Q: The target is a DUF5615 domain-containing protein from the Microgenomates group.

Target sequence: MSKKLKFIADESLEYSIVLWLRKLNYDVIAIAEDFPSLEDERVLEKATQETRIIITNDKDFGDLIFLKQLPHKGVVLLRFRTEVVKTKIKFLKSFLKNYSNKIINKFTVIDESKIRIRKSEDS

Starting binder: SMENMSIKELKELRAALQRRARELLALLAGDPDNKEWRSQYVEVKIQLYYANTAIDEKEAAAQ

A: All structures and binding outcomes here are computed predictions, not measurements.

Q: The first candidate puts threonine in place of Val42 and aspartate in place of Glu43 in the binder's second helix. Val42 rests against the target's Lys59, Gly62 and Asp63, while Glu43 forms salt bridges with target Lys59 and Arg79. Is it worth pursuing?

A: No, it is predicted to bind worse, so the starting design remains the running best. No reliable pose emerges, but threonine may be too polar for that spot, and aspartate may be too short to reach both positive charges.

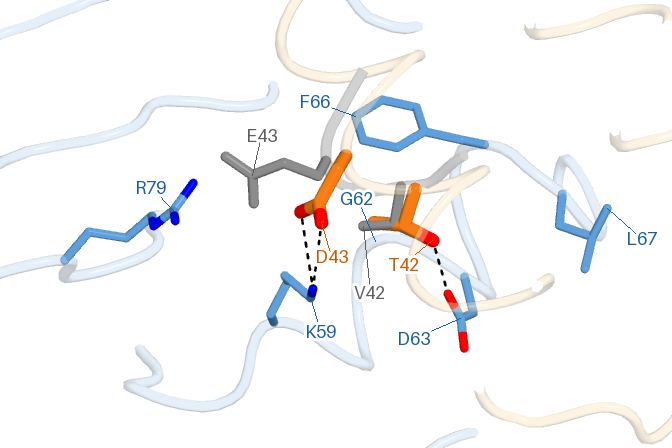
Threonine in place of Val42 and aspartate in place of Glu43, with old side chains gray, new ones orange, and target residues, including Lys59, Asp63 and Arg79, blue. In every panel, a dashed line is a polar contact in that particular model; the text counts only contacts that most of the models share.

Q: What do valine in place of Glu43 and arginine in place of Tyr50 do to binding? Glu43 holds those salt bridges; Tyr50 touches target Val109 and hydrogen-bonds to target Asp111.

A: They weaken predicted binding greatly, leaving the new contacts uncertain. Removing a negative charge and adding a positive one probably suits this lysine- and arginine-rich surface poorly.

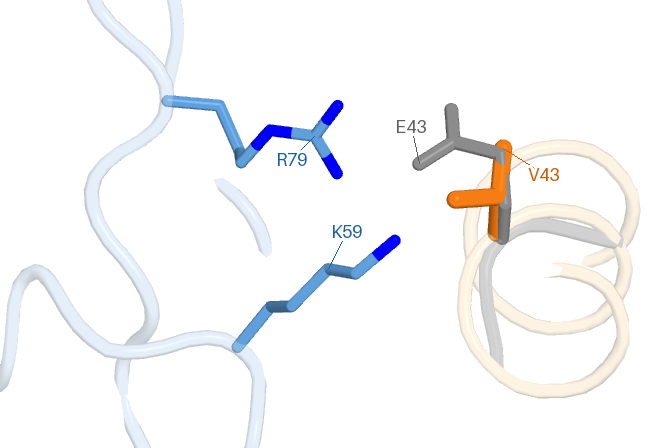
Valine in place of Glu43, overlaid on the earlier pose beside target Lys59 and Arg79.

Q: Rate isoleucine in place of Glu3 with methionine in place of Leu28: positive, negative or null for affinity? Glu3, in a binder loop, pairs with target Arg116 and touches target Ile117. Leu28, in the first helix, grazes target Leu67.

A: Strongly negative, the predictions say. The binder has no convincing placement; losing the salt bridge could contribute.

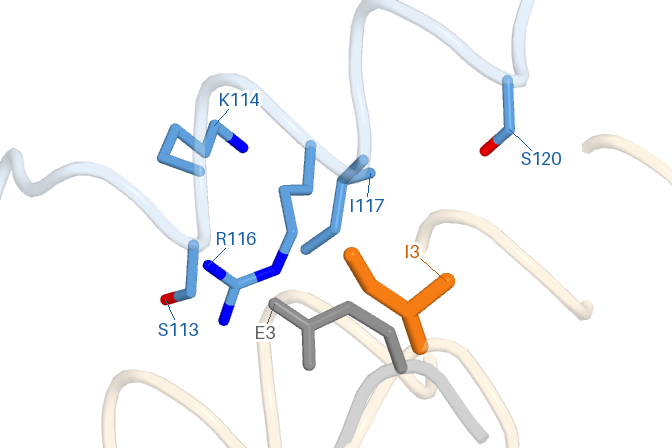
Isoleucine in place of Glu3, with target Arg116 and Ile117.

Q: Would methionine in place of Glu3 and serine in place of Arg38 make the binder better? Glu3 pairs with target Arg116; Arg38, in the second helix, pairs with target Asp63 and leans on target Leu67.

A: Probably not; modelled binding is far worse, with no dependable pose. Each mutation removes a salt-bridging charge, so either could be responsible.

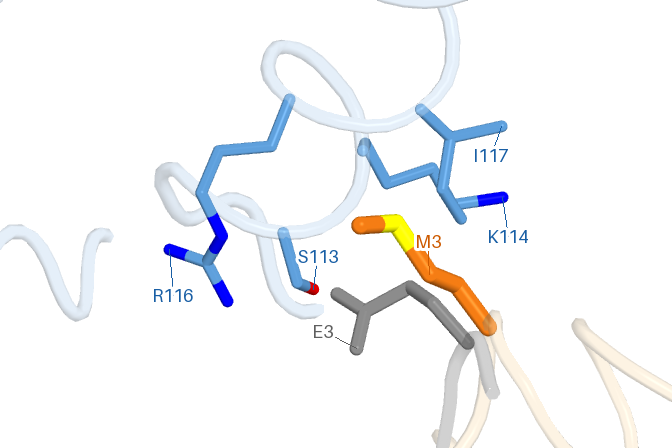
Methionine in place of Glu3, with target Arg116 and Ile117.

Q: Take methionine in place of Glu43, the partner of target Lys59 and Arg79, and valine in place of Thr53, which brushes target Lys114. Does this candidate bind less well than the running best?

A: Yes, far less well in the prediction. Its contacts are unresolved, but methionine offers length without charge, which suggests that the acid matters.

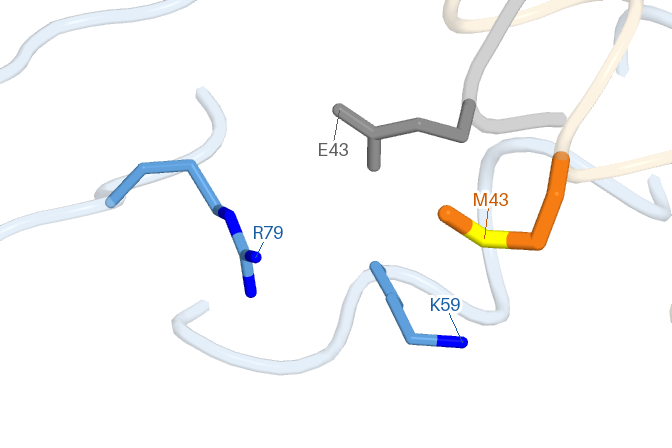
Methionine in place of Glu43, with target Lys59 and Arg79.

Q: Do phenylalanine in place of Leu25 and phenylalanine in place of Val42 do anything to binding at all? Leu25, in the first helix, just reaches target Leu67; Val42 sits over target Gly62 and its neighbours.

A: Yes, they sharply weaken computed binding, and no trustworthy pose results. Glycine lets a partner come close to the target's helix, perhaps too close to fit a ring.

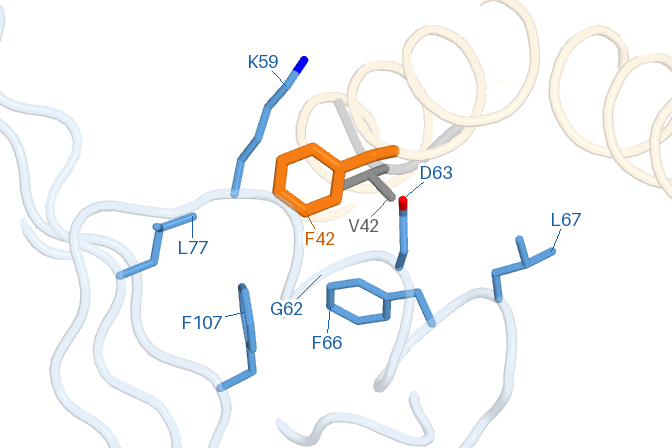
Phenylalanine in place of Val42, with target Lys59, Gly62 and Asp63.

Q: Consider isoleucine in place of Val42, over that same glycine, and lysine in place of Ile46, which nestles against the target's Leu77 and Val109. Is this candidate worth pursuing?

A: No, it is expected to bind far worse. Its placement is uncertain, but burying lysine's charge in a hydrophobic patch is probably costly. Isoleucine's own effect cannot be separated out.

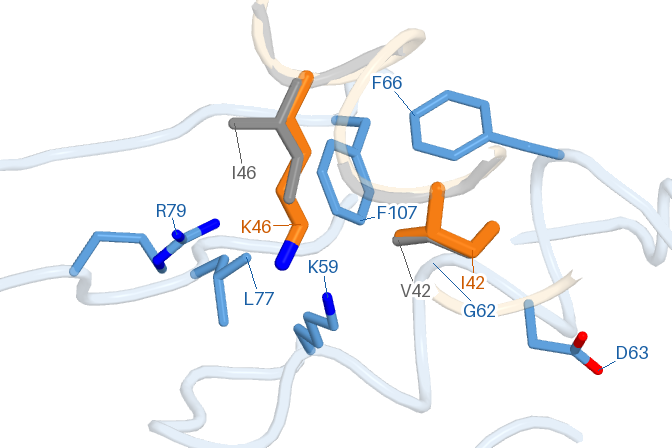
Isoleucine in place of Val42 and lysine in place of Ile46, overlaid on the earlier pose with target Gly62, Phe66 and Leu77.

Q: What do tyrosine in place of Val42 and asparagine in place of Tyr50 do? The valine covers target Gly62, and the original tyrosine meets the target's Val109 and Asp111.

A: They weaken modelled binding severely, with no clear pose. A ring at binder position 42 may again cause crowding, while asparagine may give up packing without gaining a charge pair.

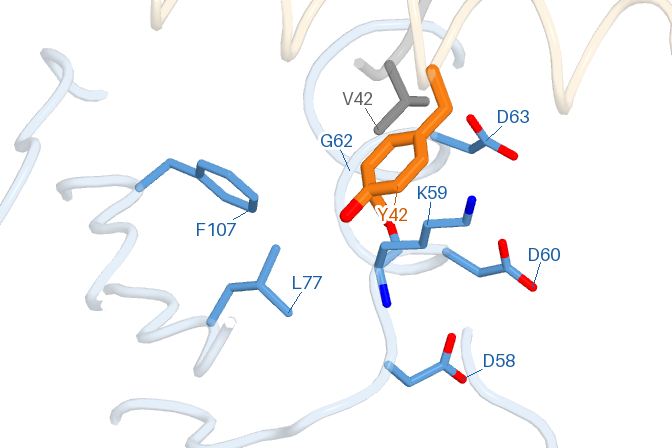
Tyrosine in place of Val42, with target Lys59, Gly62 and Asp63.

Q: Rate phenylalanine in place of Tyr41 with methionine in place of Glu43. Tyr41 lies against the target's Phe66 and Leu67, and Glu43 bridges its Lys59 and Arg79.

A: Very negative for predicted affinity, and the contacts cannot be assigned. Losing the acid could account for this, so it says little about whether the tyrosine's hydroxyl matters.

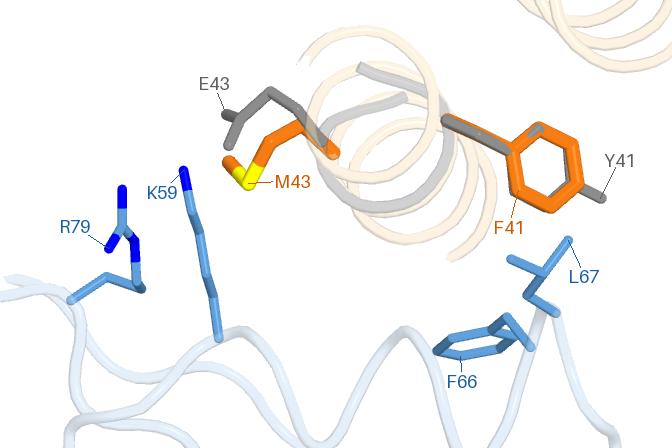
Phenylalanine in place of Tyr41 and methionine in place of Glu43, with target Lys59, Phe66, Leu67 and Arg79.

Q: Would tyrosine in place of Lys45 and alanine in place of Tyr49 improve the binder? Both sit in its second helix, Lys45 against target Phe66 and Tyr49 against target Thr108 and Val109.

A: Probably not; computed binding looks far worse, without a settled pose. Alanine removes a broad packing surface, and the added ring may not fit beside target Phe66.

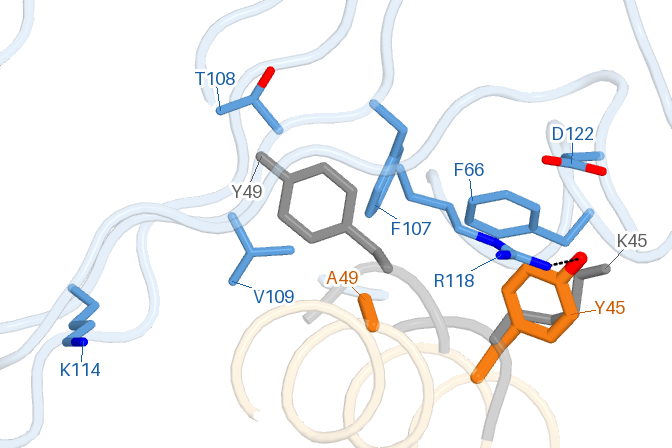
Alanine in place of Tyr49 and tyrosine in place of Lys45, with target Phe66, Thr108 and Val109.

Q: Now lysine in place of Arg38, which meets target Asp63 and Leu67, and methionine in place of Tyr50, which meets target Val109 and Asp111. Does this candidate bind less well than the running best?

A: Yes, it is predicted to bind less well, and its pose is unreliable. Lysine keeps the charge but perhaps not arginine's geometry, and methionine lacks tyrosine's hydrogen-bonding hydroxyl.

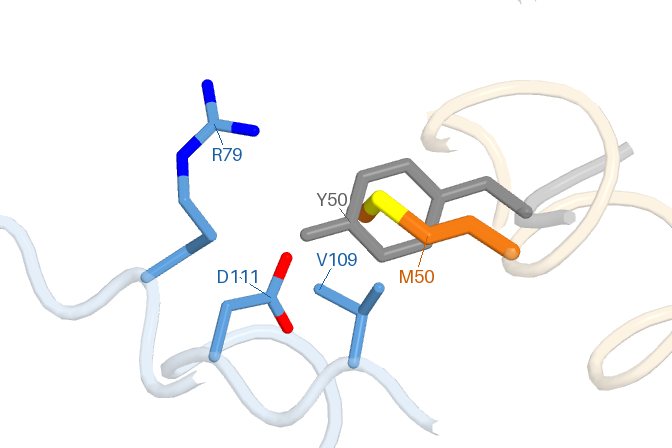
Methionine in place of Tyr50, with target Arg79, Val109 and Asp111.

Q: Do histidine in place of Arg38 and valine in place of Ile46 affect binding at all? The arginine pairs with target Asp63, and the isoleucine contacts target Leu77 and Val109.

A: Yes, they weaken it greatly in the prediction. There is no firm pose to inspect, but both replacements are shorter and may fall short of those partners.

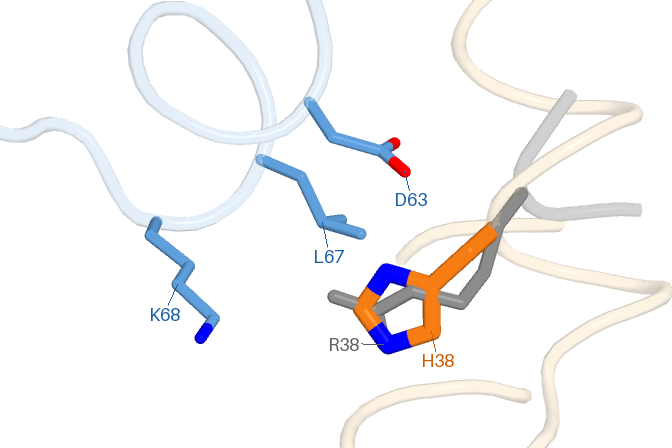
Histidine in place of Arg38, with target Asp63, Leu67 and Lys68.

Q: Is leucine in place of Arg38 with valine in place of Tyr41 worth pursuing? Both old residues touch target Leu67, with the arginine also at target Asp63 and the tyrosine at target Phe66.

A: No, expected binding is far worse, and placement is doubtful. Smaller hydrophobic side chains apparently cannot replace the salt bridge and ring together. The starting design is still the running best.

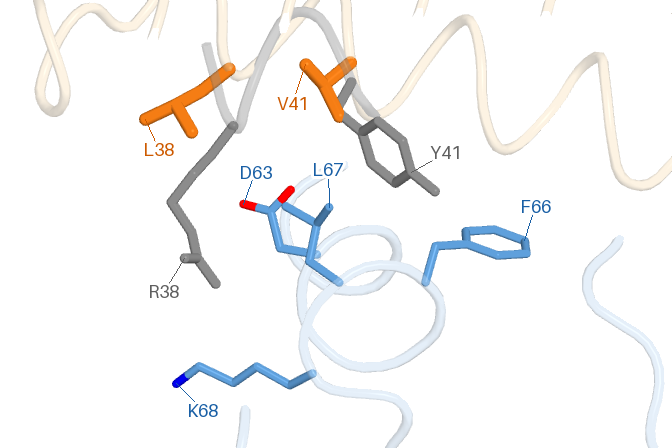
Leucine in place of Arg38 and valine in place of Tyr41, with target Asp63, Phe66 and Leu67.

Q: What do lysine in place of Gln18 and phenylalanine in place of Tyr49 do to binding? Gln18, in the first helix, has no lasting target contact; Tyr49 rests on target Thr108 and Val109.

A: They strengthen predicted binding greatly, and both carry forward into the new running best. Binder Lys18 makes no steady contact, but Phe49 settles among the target's Phe107, Val109, Arg116, Ile117 and Arg118. Shedding the hydroxyl plausibly lets the ring sit better on these strands, though neither mutation appears alone.

Nearby, binder Tyr50 leaves target Asp111 and, along with Thr53, gains contact with target Arg116. Binder Ile46 loses target Val109, and binder Arg38 comes near the like charge of target Lys68.

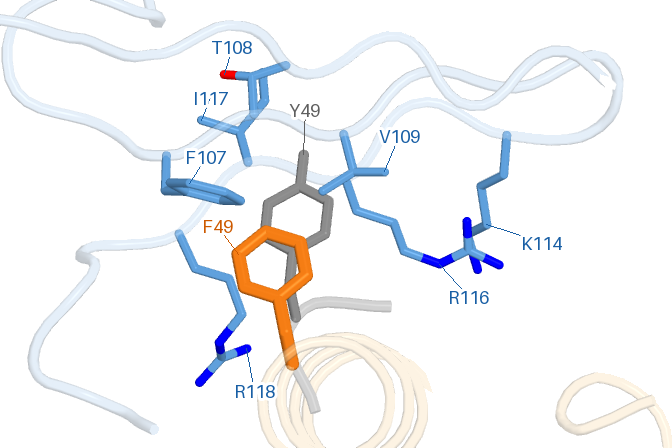
Phenylalanine in place of Tyr49, with target Phe107, Val109, Arg116, Ile117 and Arg118.

Q: Rate glutamine in place of Asn52 with glutamine in place of Thr53, further along the second helix. Asn52 touches target Arg118 and makes a backbone hydrogen bond with it; Thr53 lies against target Arg116.

A: Strongly negative for modelled affinity, so neither is kept. Binder Gln52 loses steady contact and Gln53 only skims target Ile117. Binder Phe49 trades target Arg116 and Ile117 for Phe66, and binder Asp56 loses its salt bridge to target Arg118. The longer side chains may push this stretch off the strand.

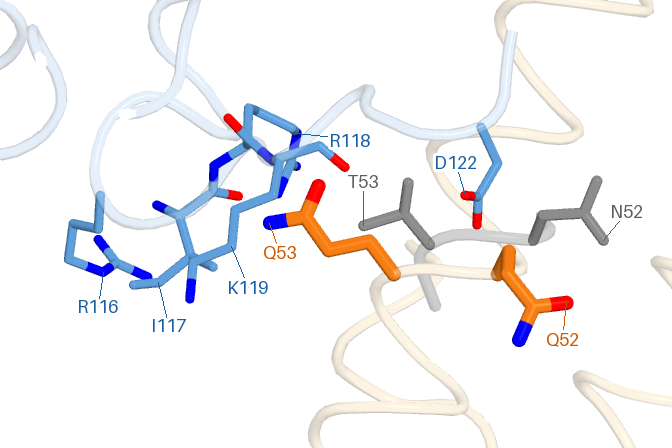
Glutamine in place of both Asn52 and Thr53, with target Arg116, Ile117 and Arg118.

Q: Would leucine in place of Ile46 and glutamate in place of Ala54 make the binder better? Ile46 now touches target Arg79, while Ala54, on the same helix, has no steady partner.

A: Probably, yes; predicted binding improves, and both join the running best. Binder Leu46 reaches the target's Lys59, Phe66, Leu77, Arg79 and Phe107, and Glu54 forms a salt bridge with target Lys114. Branching farther from the backbone may help leucine fill this site, but either mutation could supply the gain.

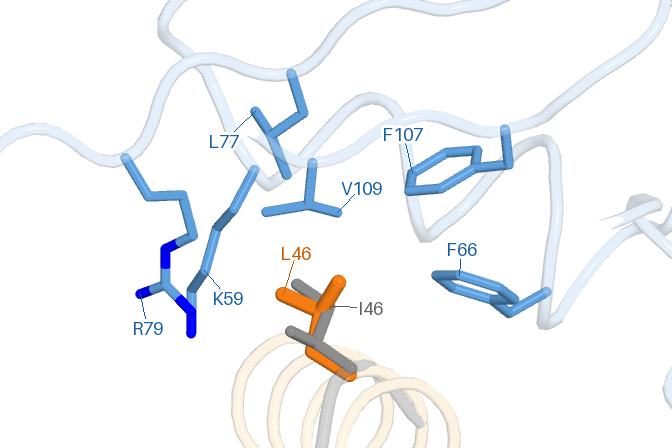
Leucine in place of Ile46, with target Lys59, Phe66, Leu77, Arg79 and Phe107.

Q: Take serine in place of Lys45, which touches target Phe66, and aspartate in place of Tyr50, which now hydrogen-bonds to target Arg79 and rests on target Val109 and Arg116. Does this candidate bind less well than the running best?

A: No, it is computed to bind better and becomes the running best. Binder Ser45 still touches target Phe66, Asp50 forms salt bridges with target Arg79 and Arg116, and binder Glu54 also pairs with that Arg116. In exchange, binder Ser39 and Val42 lose contacts with target Lys59, and binder Glu43 loses its bridge to target Arg79. Better charge matching probably outweighs these losses, although serine may contribute.

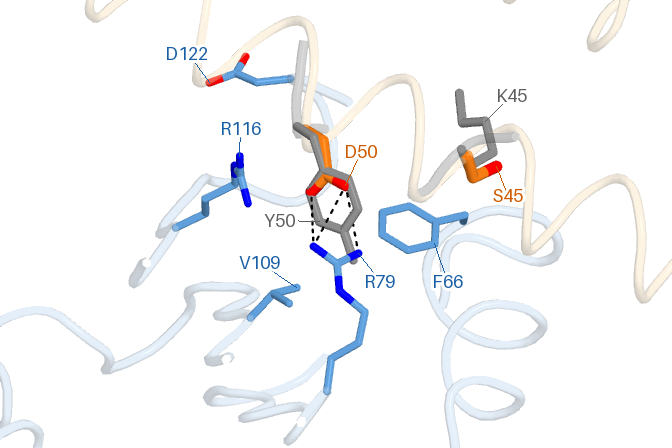
Aspartate in place of Tyr50 and serine in place of Lys45, with target Phe66, Arg79 and Arg116.

Q: Which design is best overall?

A: That candidate, predicted to bind far better than the start, with a confidently modelled interface. It carries Lys18, Ser45, Leu46, Phe49, Asp50 and Glu54.

Final binder: SMENMSIKELKELRAALKRRARELLALLAGDPDNKEWRSQYVEVSLQLFDANTEIDEKEAAAQ

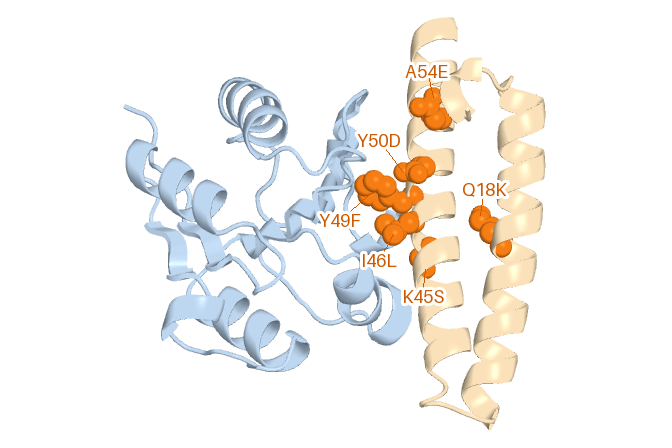
The final complex, with the target pale blue, the binder pale orange and side chains that differ from the start as orange spheres.

Q: What does this target want from a binder?

A: The predictions favor a helix with a hydrophobic middle flanked by matching charges. Every mutation comes paired with another, so individual preferences are inferences.

For packing, they favor binder Tyr41 against target Phe66 and Leu67, a compact Val42 over target Gly62, Leu46 among target Phe66, Leu77 and Phe107, and Phe49 on the target's strands. A small serine suffices at binder position 45.

For charge, they favor binder Arg38 opposite target Asp63, and acids at binder positions 43, 50, 54, 56 and 57 facing the target's Lys59, Arg79, Lys114, Arg116 and Arg118.

In the binder, they argue against rings at 42, lysine at 46, alanine at 49, paired glutamines at 52 and 53, and replacing Arg38 or Glu43. Changing Glu3 also deserves caution, although it is not among the final contacts.